Client: The target is an EfeO-type cupredoxin-like domain-containing protein, with this sequence: MIARTVRLALLAAALMGAAAQAPASELPTFKLEMQDGKLIPPRIEVPAGQRIKIEVHNIGKSAAEFESVELRKEKVLAPGAQSFVVIAPLRPGEYKFFDDFHLNMPQGVIVAK

The starting minibinder is: DKEFDRMVHGILKNFMNMDELVDFYIELIKELHPEDPEAALRSQRKGLEGMNRKDLIELANHVIRKLRARAQ

A model of the two together, with the target as the first chain:
């Protein structure tokens, strides 16, 4: 009777192979400030191969939008707004982003390494 | 799409005061970015209230266009 219960518990544990994802609050976190088209910093270095969080703060007086086509991420931010994006594990490389409200301004880059 | 955008812009411009536009935008942005709606909403209200009305209408139209694109 005890042996059957232990075997069932071991089988249940082996079948519980769902990868627990870390909650967003525990991810490696990087900060971006957006100011009326300026991206601060314009280059963000992040670890490859793990989920990350980019905290985005619109410190400007106009609307902003963090956008990356390559990462399939967008976040619309009113003046003073704070939010975040969670990015899936990246291969080493460079991933461009921009402010869709200020397309005339230089783009930024996330560098995974 | 341009004619729809003009119609929506006209409705926002002619039929909503600033308080109504702020409340409407908050509902729009909840739909666009559901992943952190409560914290983002509180931080946005003061910034929205500080915008001039024309710019807030343009921002709301921008979000409406994004929501329409997502639905297609």
């Amino acid at each position: 009777m005890i042996a059957r219960t232990v075997r069932l518990a071991l089988l249940a544990a082996a079948l519980m192979g769902a990868a627990a994802q870390a909650p967003a609050s525990e991810l490696p976190t990087f900060k971006l400030e957006m100011q009326d088209g300026k991206l601060i910093p314009p280059r963000i270095e992040v670890p490859a191969g793990q989920r990350i969080k980019i905290e985005v703060h619109n410190i400007g007086k106009s609307a902003a939008e963090f956008e990356s086509v390559e990462l399939r991420k967008e976040k619309v931010l009113a003046p003073g707004a704070q939010s975040f994006v969670v990015i899936a594990p990246l291969r080493p490389g460079e991933y461009k982003f921009f402010d869709d409200f200020h397309l005339n301004m230089p783009q930024g880059v996330i560098v995974a390494k | 799409d341009k004619e729809f955008d003009r119609m929506v812009h006209g409705i926002l411009k002619n039929f909503m005061n600033m308080d109504e536009l702020v409340d409407f935008y908050i509902e729009l942005i909840k739909e666009l970015h559901p992943e952190d709606p409560e914290a983002a909403l509180r931080s946005q209200r003061k910034g929205l209230e500080g915008m001039n009305r024309k710019d807030l209408i343009e921002l709301a139209n921008h979000v409406i266009r994004k929501l329409r694109a997502r639905a297609q």

Consultant: All structures and binding effects here are computed estimates, untested by experiment.

Client: With Y25A, L32M, Q44R and K66E together, does the binder become less sticky toward the target?

Consultant: Yes, it is predicted to be far less sticky, with no reliable binding arrangement. In the starting binder, K66 forms salt bridges with target E65, E67 and E74. Binder L32 rests on target V76, Q44 meets target A81, and Y25 grazes target V76 and A78. A glutamate facing that acidic patch could be repelled, but no single substitution can be blamed. The starting design remains our reference, the best so far.

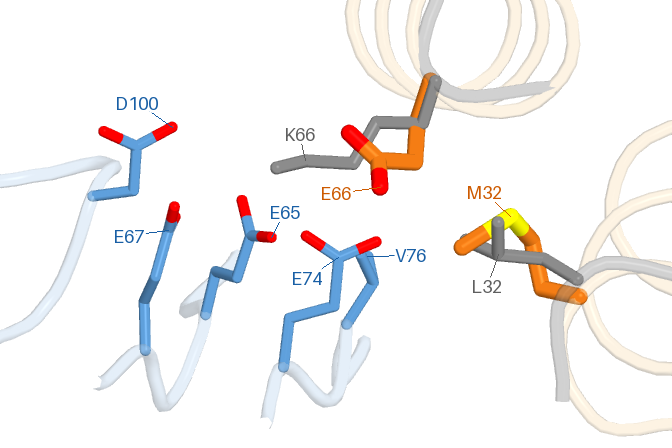
K66E and L32M are overlaid on the earlier pose, with old side chains gray, new ones orange, and target E65, E67, E74, V76 and D100 blue. Here and below, any dashes link polar atoms that lie close in one sampled model; the text counts only contacts that most of the models share.

Client: Does N52S strengthen how the binder holds onto the target?

Consultant: No, predicted binding stays roughly where it was. Neither asparagine nor serine makes lasting target contact from this binder loop. Binder K66 stops packing against target E65, at no apparent cost. The reference keeps N52.

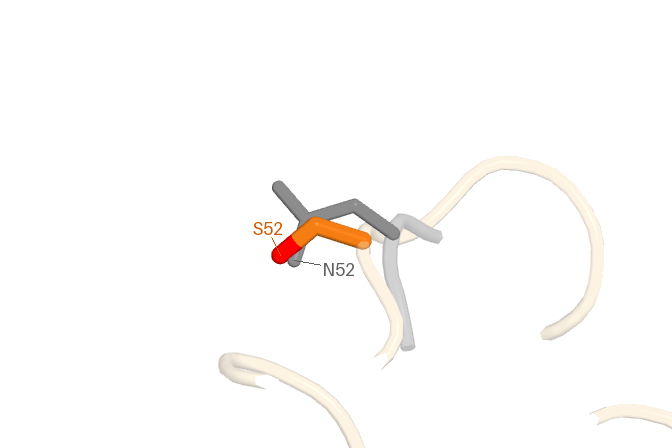
N52S is shown with no target residue close enough to draw.

Client: If we make L48A, do we lose affinity?

Consultant: Yes, predicted affinity falls sharply, and the binder has no dependable placement. L48, in the binder's helix 3, lies against target A78. Alanine removes most of that hydrophobic side chain, which may cost this design both the contact and support for the helix. The reference is unchanged.

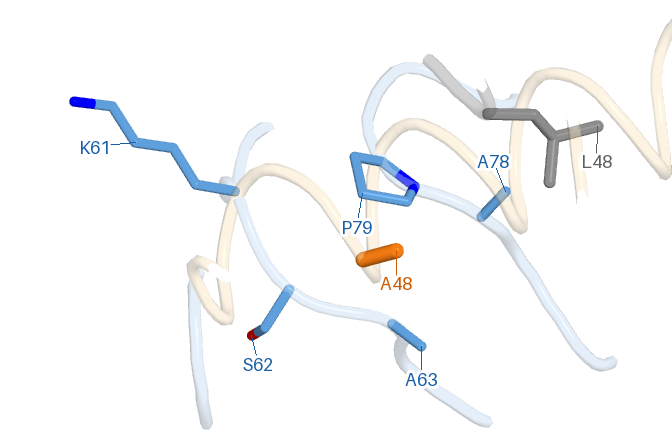
L48A is overlaid on the earlier pose beside target K61, S62, A63, A78 and P79.

Client: With P37D, does the binder become less sticky?

Consultant: No, it is predicted to become far stickier. The loop proline has no stable target contact, and aspartate only brushes target F84, but the whole binder shifts. In helix 3, A40 now meets target S83, while S43 rests on target A81 and hydrogen-bonds to the backbone of target Q82. In exchange, binder I29 and L32 ease off target V76, and L59 leaves target A78. Removing the rigid proline may let helix 3 settle along the target strand. This design becomes the reference.

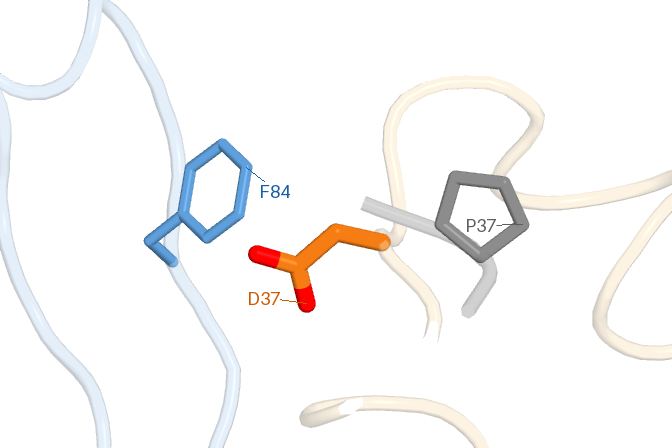
P37D appears near target F84, with the old binder laid onto the new pose.

Client: Does E49K strengthen the binder's hold?

Consultant: No, modelled binding is about the same. This helix 3 position engages the target with neither side chain, which probably explains why reversing its charge matters so little. E49 stays.

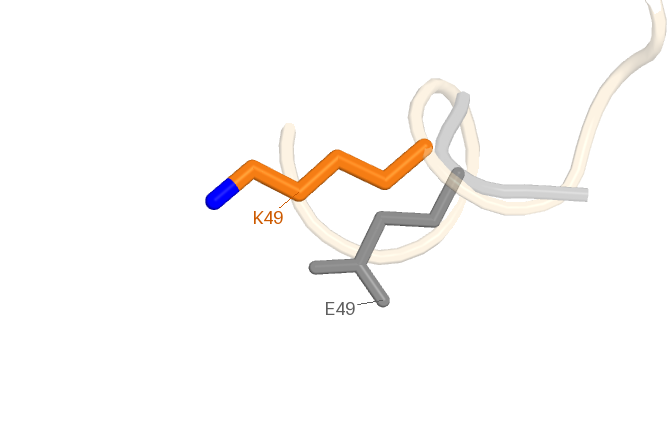
E49K is shown with no target residue within drawing range.

Client: If we make D36Q, A40Y, L48M and V63M, do we lose affinity?

Consultant: Yes, predicted affinity falls steeply, and no trustworthy pose emerges. In the reference, binder loop residue D36 forms a salt bridge with target K75 and a hydrogen bond with target S83. Binder A40, L48 and V63 sit against target S83, A78 and V76, respectively. Glutamine lacks the charge for that bridge, and tyrosine may be too bulky for alanine's place, though the effects cannot be separated. None is kept.

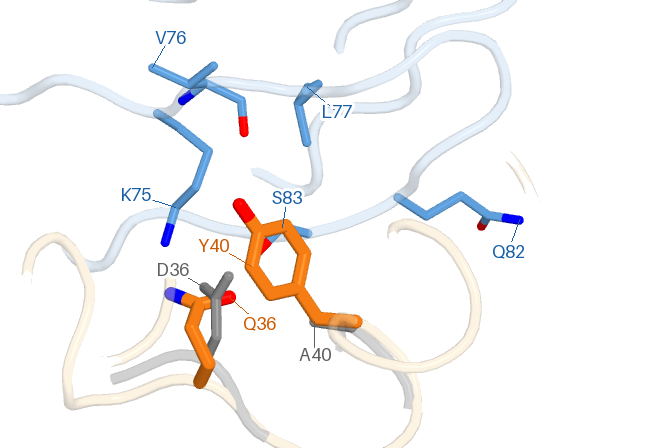
A40Y and D36Q are overlaid on the earlier pose near target K75, V76, L77, Q82 and S83.

Client: Is the H62K binder less sticky toward the target?

Consultant: No, it is predicted to be about equally sticky. H62, in helix 4, hydrogen-bonds to target E65 and leans on target F101. Lysine keeps only the contact with the aromatic ring. Binder I29 and L32 regain target V76, while M51 loses target P79 and K66 loses its bridge to target E74. These changes may offset each other. The reference keeps H62.

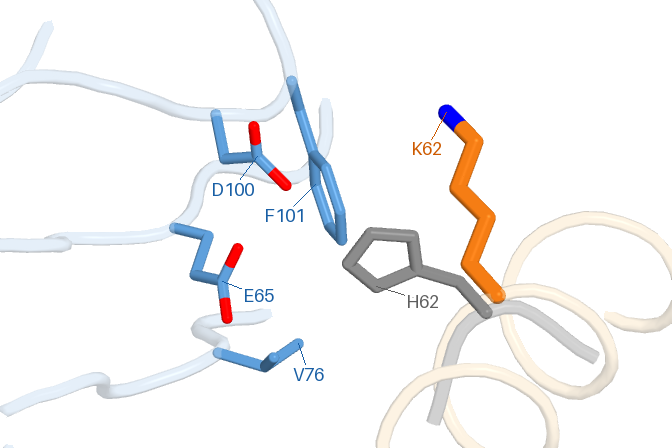
H62K is shown with target E65, V76, D100 and F101.

Client: Does H33N strengthen binding?

Consultant: No, computed binding hardly moves. Binder loop residue H33 lies against target E74 and K75 and hydrogen-bonds to the backbone of target V76. Asparagine still touches target K75 and bonds to the backbone of target E74 instead, so either polar side chain seems able to grip this strand. Binder L32 also picks up target E74, while M51 loses target P79. H33 stays.

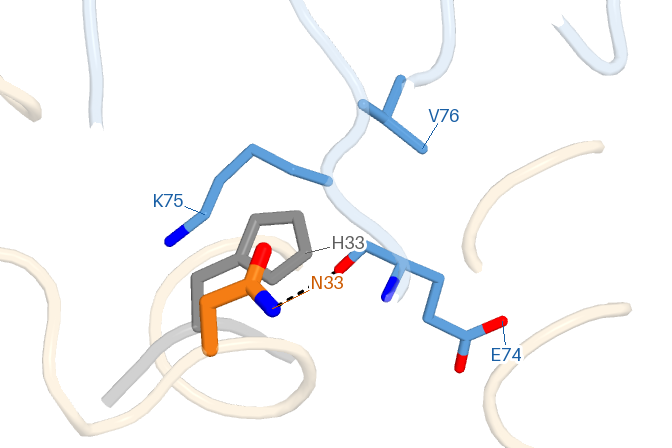
H33N is shown beside target E74, K75 and V76.

Client: If we make D37N, do we lose affinity?

Consultant: No, predicted affinity is kept. Asparagine skims target F84 just as aspartate does, suggesting that the earlier gain at this loop position does not depend on negative charge. The reference retains D37.

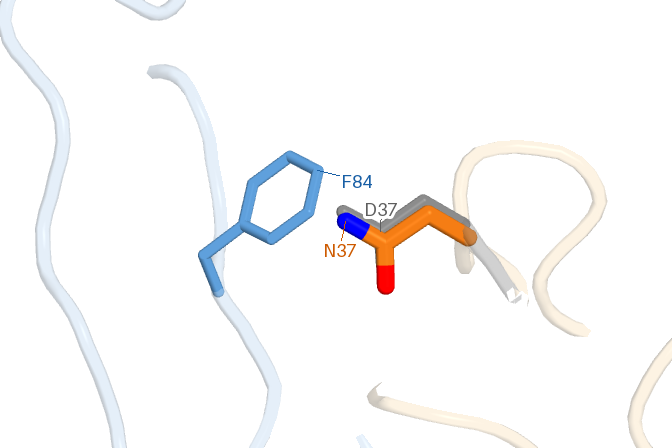
D37N is shown next to target F84.

Client: And with D37E, does the binder become less sticky?

Consultant: No, it is expected to be about as sticky. The longer glutamate loses even the light touch on target F84. Binder I29 gains packing against target V76, and Q44 loses it against target L77. Three polar residues serve similarly here, supporting the idea that removing proline is what counts. D37 stays.

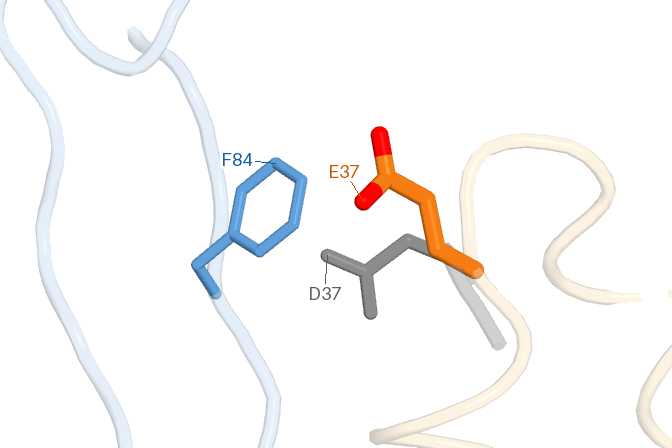
D37E is drawn with target F84.

Client: Does D36P strengthen the hold on the target?

Consultant: No, predicted binding gets weaker. Proline rests against target F84 but gives up aspartate's salt bridge to target K75 and hydrogen bond to target S83. Added packing, from binder I29 and H33 onto target V76 and from L32 onto target E74, apparently cannot compensate. Lost polar contacts, a stiffer loop or both could be responsible. The reference keeps D36.

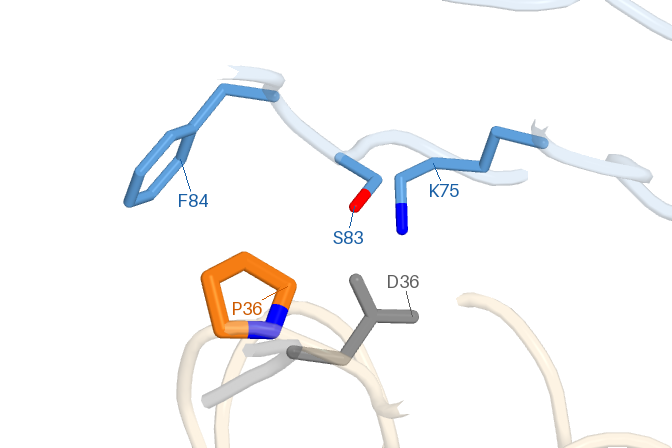
D36P is shown with target K75, S83 and F84.

Client: If we make I29L, do we lose affinity?

Consultant: No, modelled affinity holds. From the binder's helix 2, both of these similarly sized hydrophobic residues only graze target V76. I29 stays.

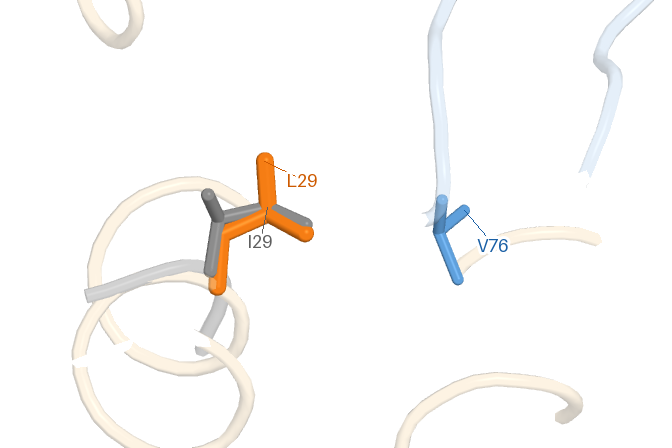
I29L is shown beside target V76.

Client: With D37I, A40G, M51Q and H62R, does the binder become less sticky?

Consultant: Yes, far less sticky by prediction, with no credible docked arrangement. In the reference, binder D37 brushes target F84, A40 meets target S83, M51 covers target P79, and H62 engages target E65 and F101. Glycine could loosen helix 3, and glutamine is a more polar partner for the target's proline ring, but the cause is unresolved. The reference stands.

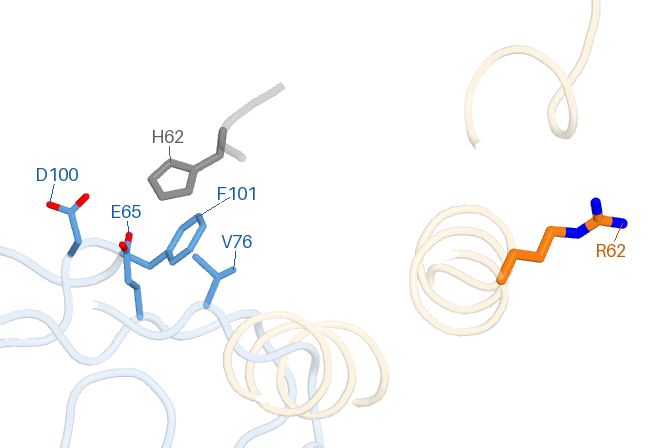
H62R is overlaid on the earlier pose near target E65, V76, D100 and F101.

Client: Does K66I strengthen binding?

Consultant: No, predicted binding stays roughly level. From helix 4, K66 forms salt bridges with target E65, E67, E74 and D100, whereas isoleucine only skims target E65, E74 and V76. Binder L32 gains target V76, and H33 loses target E74. Exposed salt bridges may add little overall, because water solvates the separated charges well. So losing lysine is tolerated in this background, although an acidic replacement could be another matter. K66 stays.

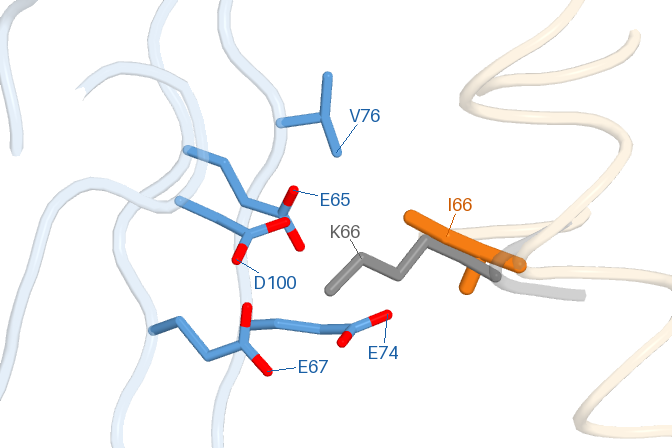
K66I is shown with target E65, E67, E74, V76 and D100.

Client: If we make L59F, do we lose affinity?

Consultant: Yes, computed affinity falls. L59, in helix 4, nestles against target A63 and F101. Phenylalanine keeps both and also reaches target V76, L77 and A78, while binder L32 and H33 gain packing against target V76. The contacts alone do not explain the loss, though the rigid ring may fit less comfortably. The reference keeps L59.

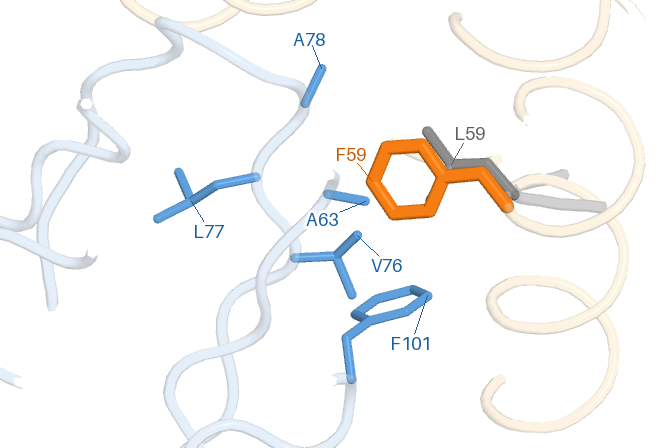
L59F is shown among target A63, V76, L77, A78 and F101.

Client: With L59S instead, is the binder less sticky?

Consultant: Yes, it is predicted to be less sticky. Small, polar serine still touches target F101 but loses target A63, and a new hydrogen bond from binder H62 to target D100 does not appear to make up for it. Together with phenylalanine, this suggests a site suited to a medium-sized hydrophobic residue. L59 stays.

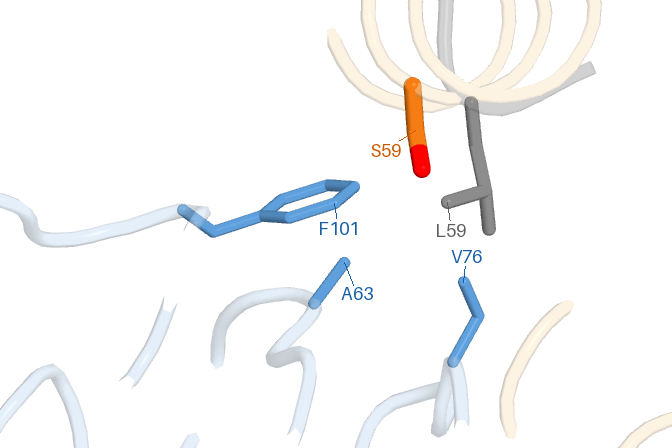
L59S is shown with target A63, V76 and F101.

Client: Do Q44N, L48A, D55A and A60I together strengthen the binder's hold?

Consultant: Yes, they strengthen predicted binding, and this design becomes the reference. In helix 3, the shorter N44 keeps glutamine's hydrogen bonds to the backbone of target V76 and A78 and its contact with target A81, but loses target L77. Binder A48 only grazes target A78, where leucine packs against it. Helix 4 positions 55 and 60 have no persistent target contact before or after. Elsewhere, binder I29 settles onto target V76 and L59 onto target A78.

Shorter side chains may allow a closer fit, but no substitution can be credited individually. L48A alone is predicted to be very damaging in the starting design, so its effect seems to depend on the surrounding sequence and pose.

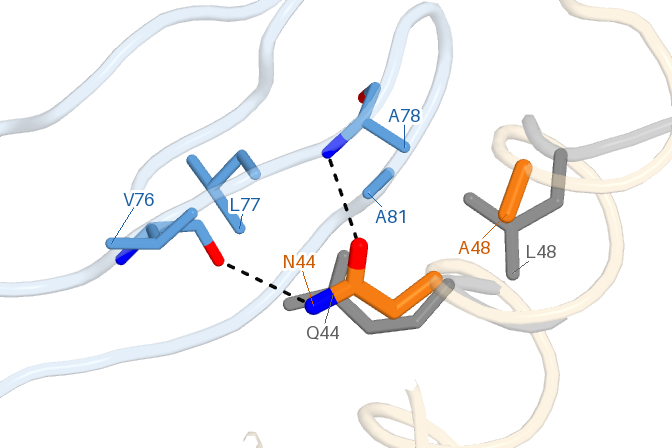
Q44N and L48A are shown with target V76, L77, A78 and A81.

Client: If we make I29L in this reference, do we lose affinity?

Consultant: No, predicted affinity is kept. Binder position 29 now rests against target V76 with either side chain, so hydrophobic character appears to matter more than branching. I29 stays.

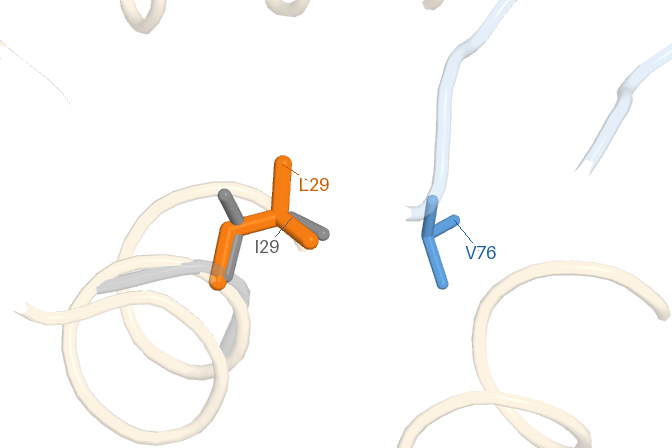
I29L is drawn next to target V76.

Client: Which design is best overall?

Consultant: The one carrying P37D, Q44N, L48A, D55A and A60I, which is predicted to bind far better than the start: DKEFDRMVHGILKNFMNMDELVDFYIELIKELHPEDDEAALRSNRKGAEGMNRKALIELINHVIRKLRARAQ

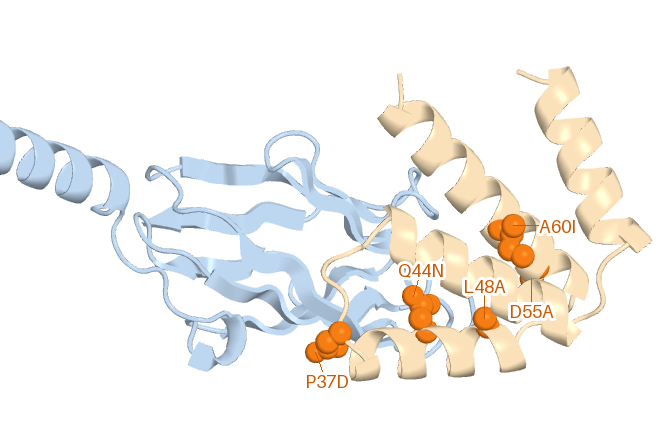
The final complex shows the target in pale blue and the binder in pale orange, with side chains that differ from the start as orange spheres.

Client: What does this target want from a binder?

Consultant: The predictions favor polar side chains that hydrogen-bond to the backbone in and beside its strands: binder H33 to target V76, S43 to target Q82, and N44 to target V76 and A78. They also favor aspartate at binder position 36, which bonds to target S83 and joins binder E35 in pairing with target K75, and aspartate, asparagine or glutamate at binder position 37.

Nonpolar contacts complete the modelled interface: binder I29 and V63 on target V76, small A40 on target S83, M51 on target P79, and especially a medium-sized L59 among target A63, A78 and F101. Binder H62, K66 and R70 face the target's acidic patch, though H62K and K66I are each tolerated.

The predictions argue against proline at binder positions 36 and 37, phenylalanine or serine at 59, and trimming L48 alone in the starting design. An acid at binder position 66 and tyrosine or glycine at 40 also deserve caution, although that evidence comes only from combined substitutions.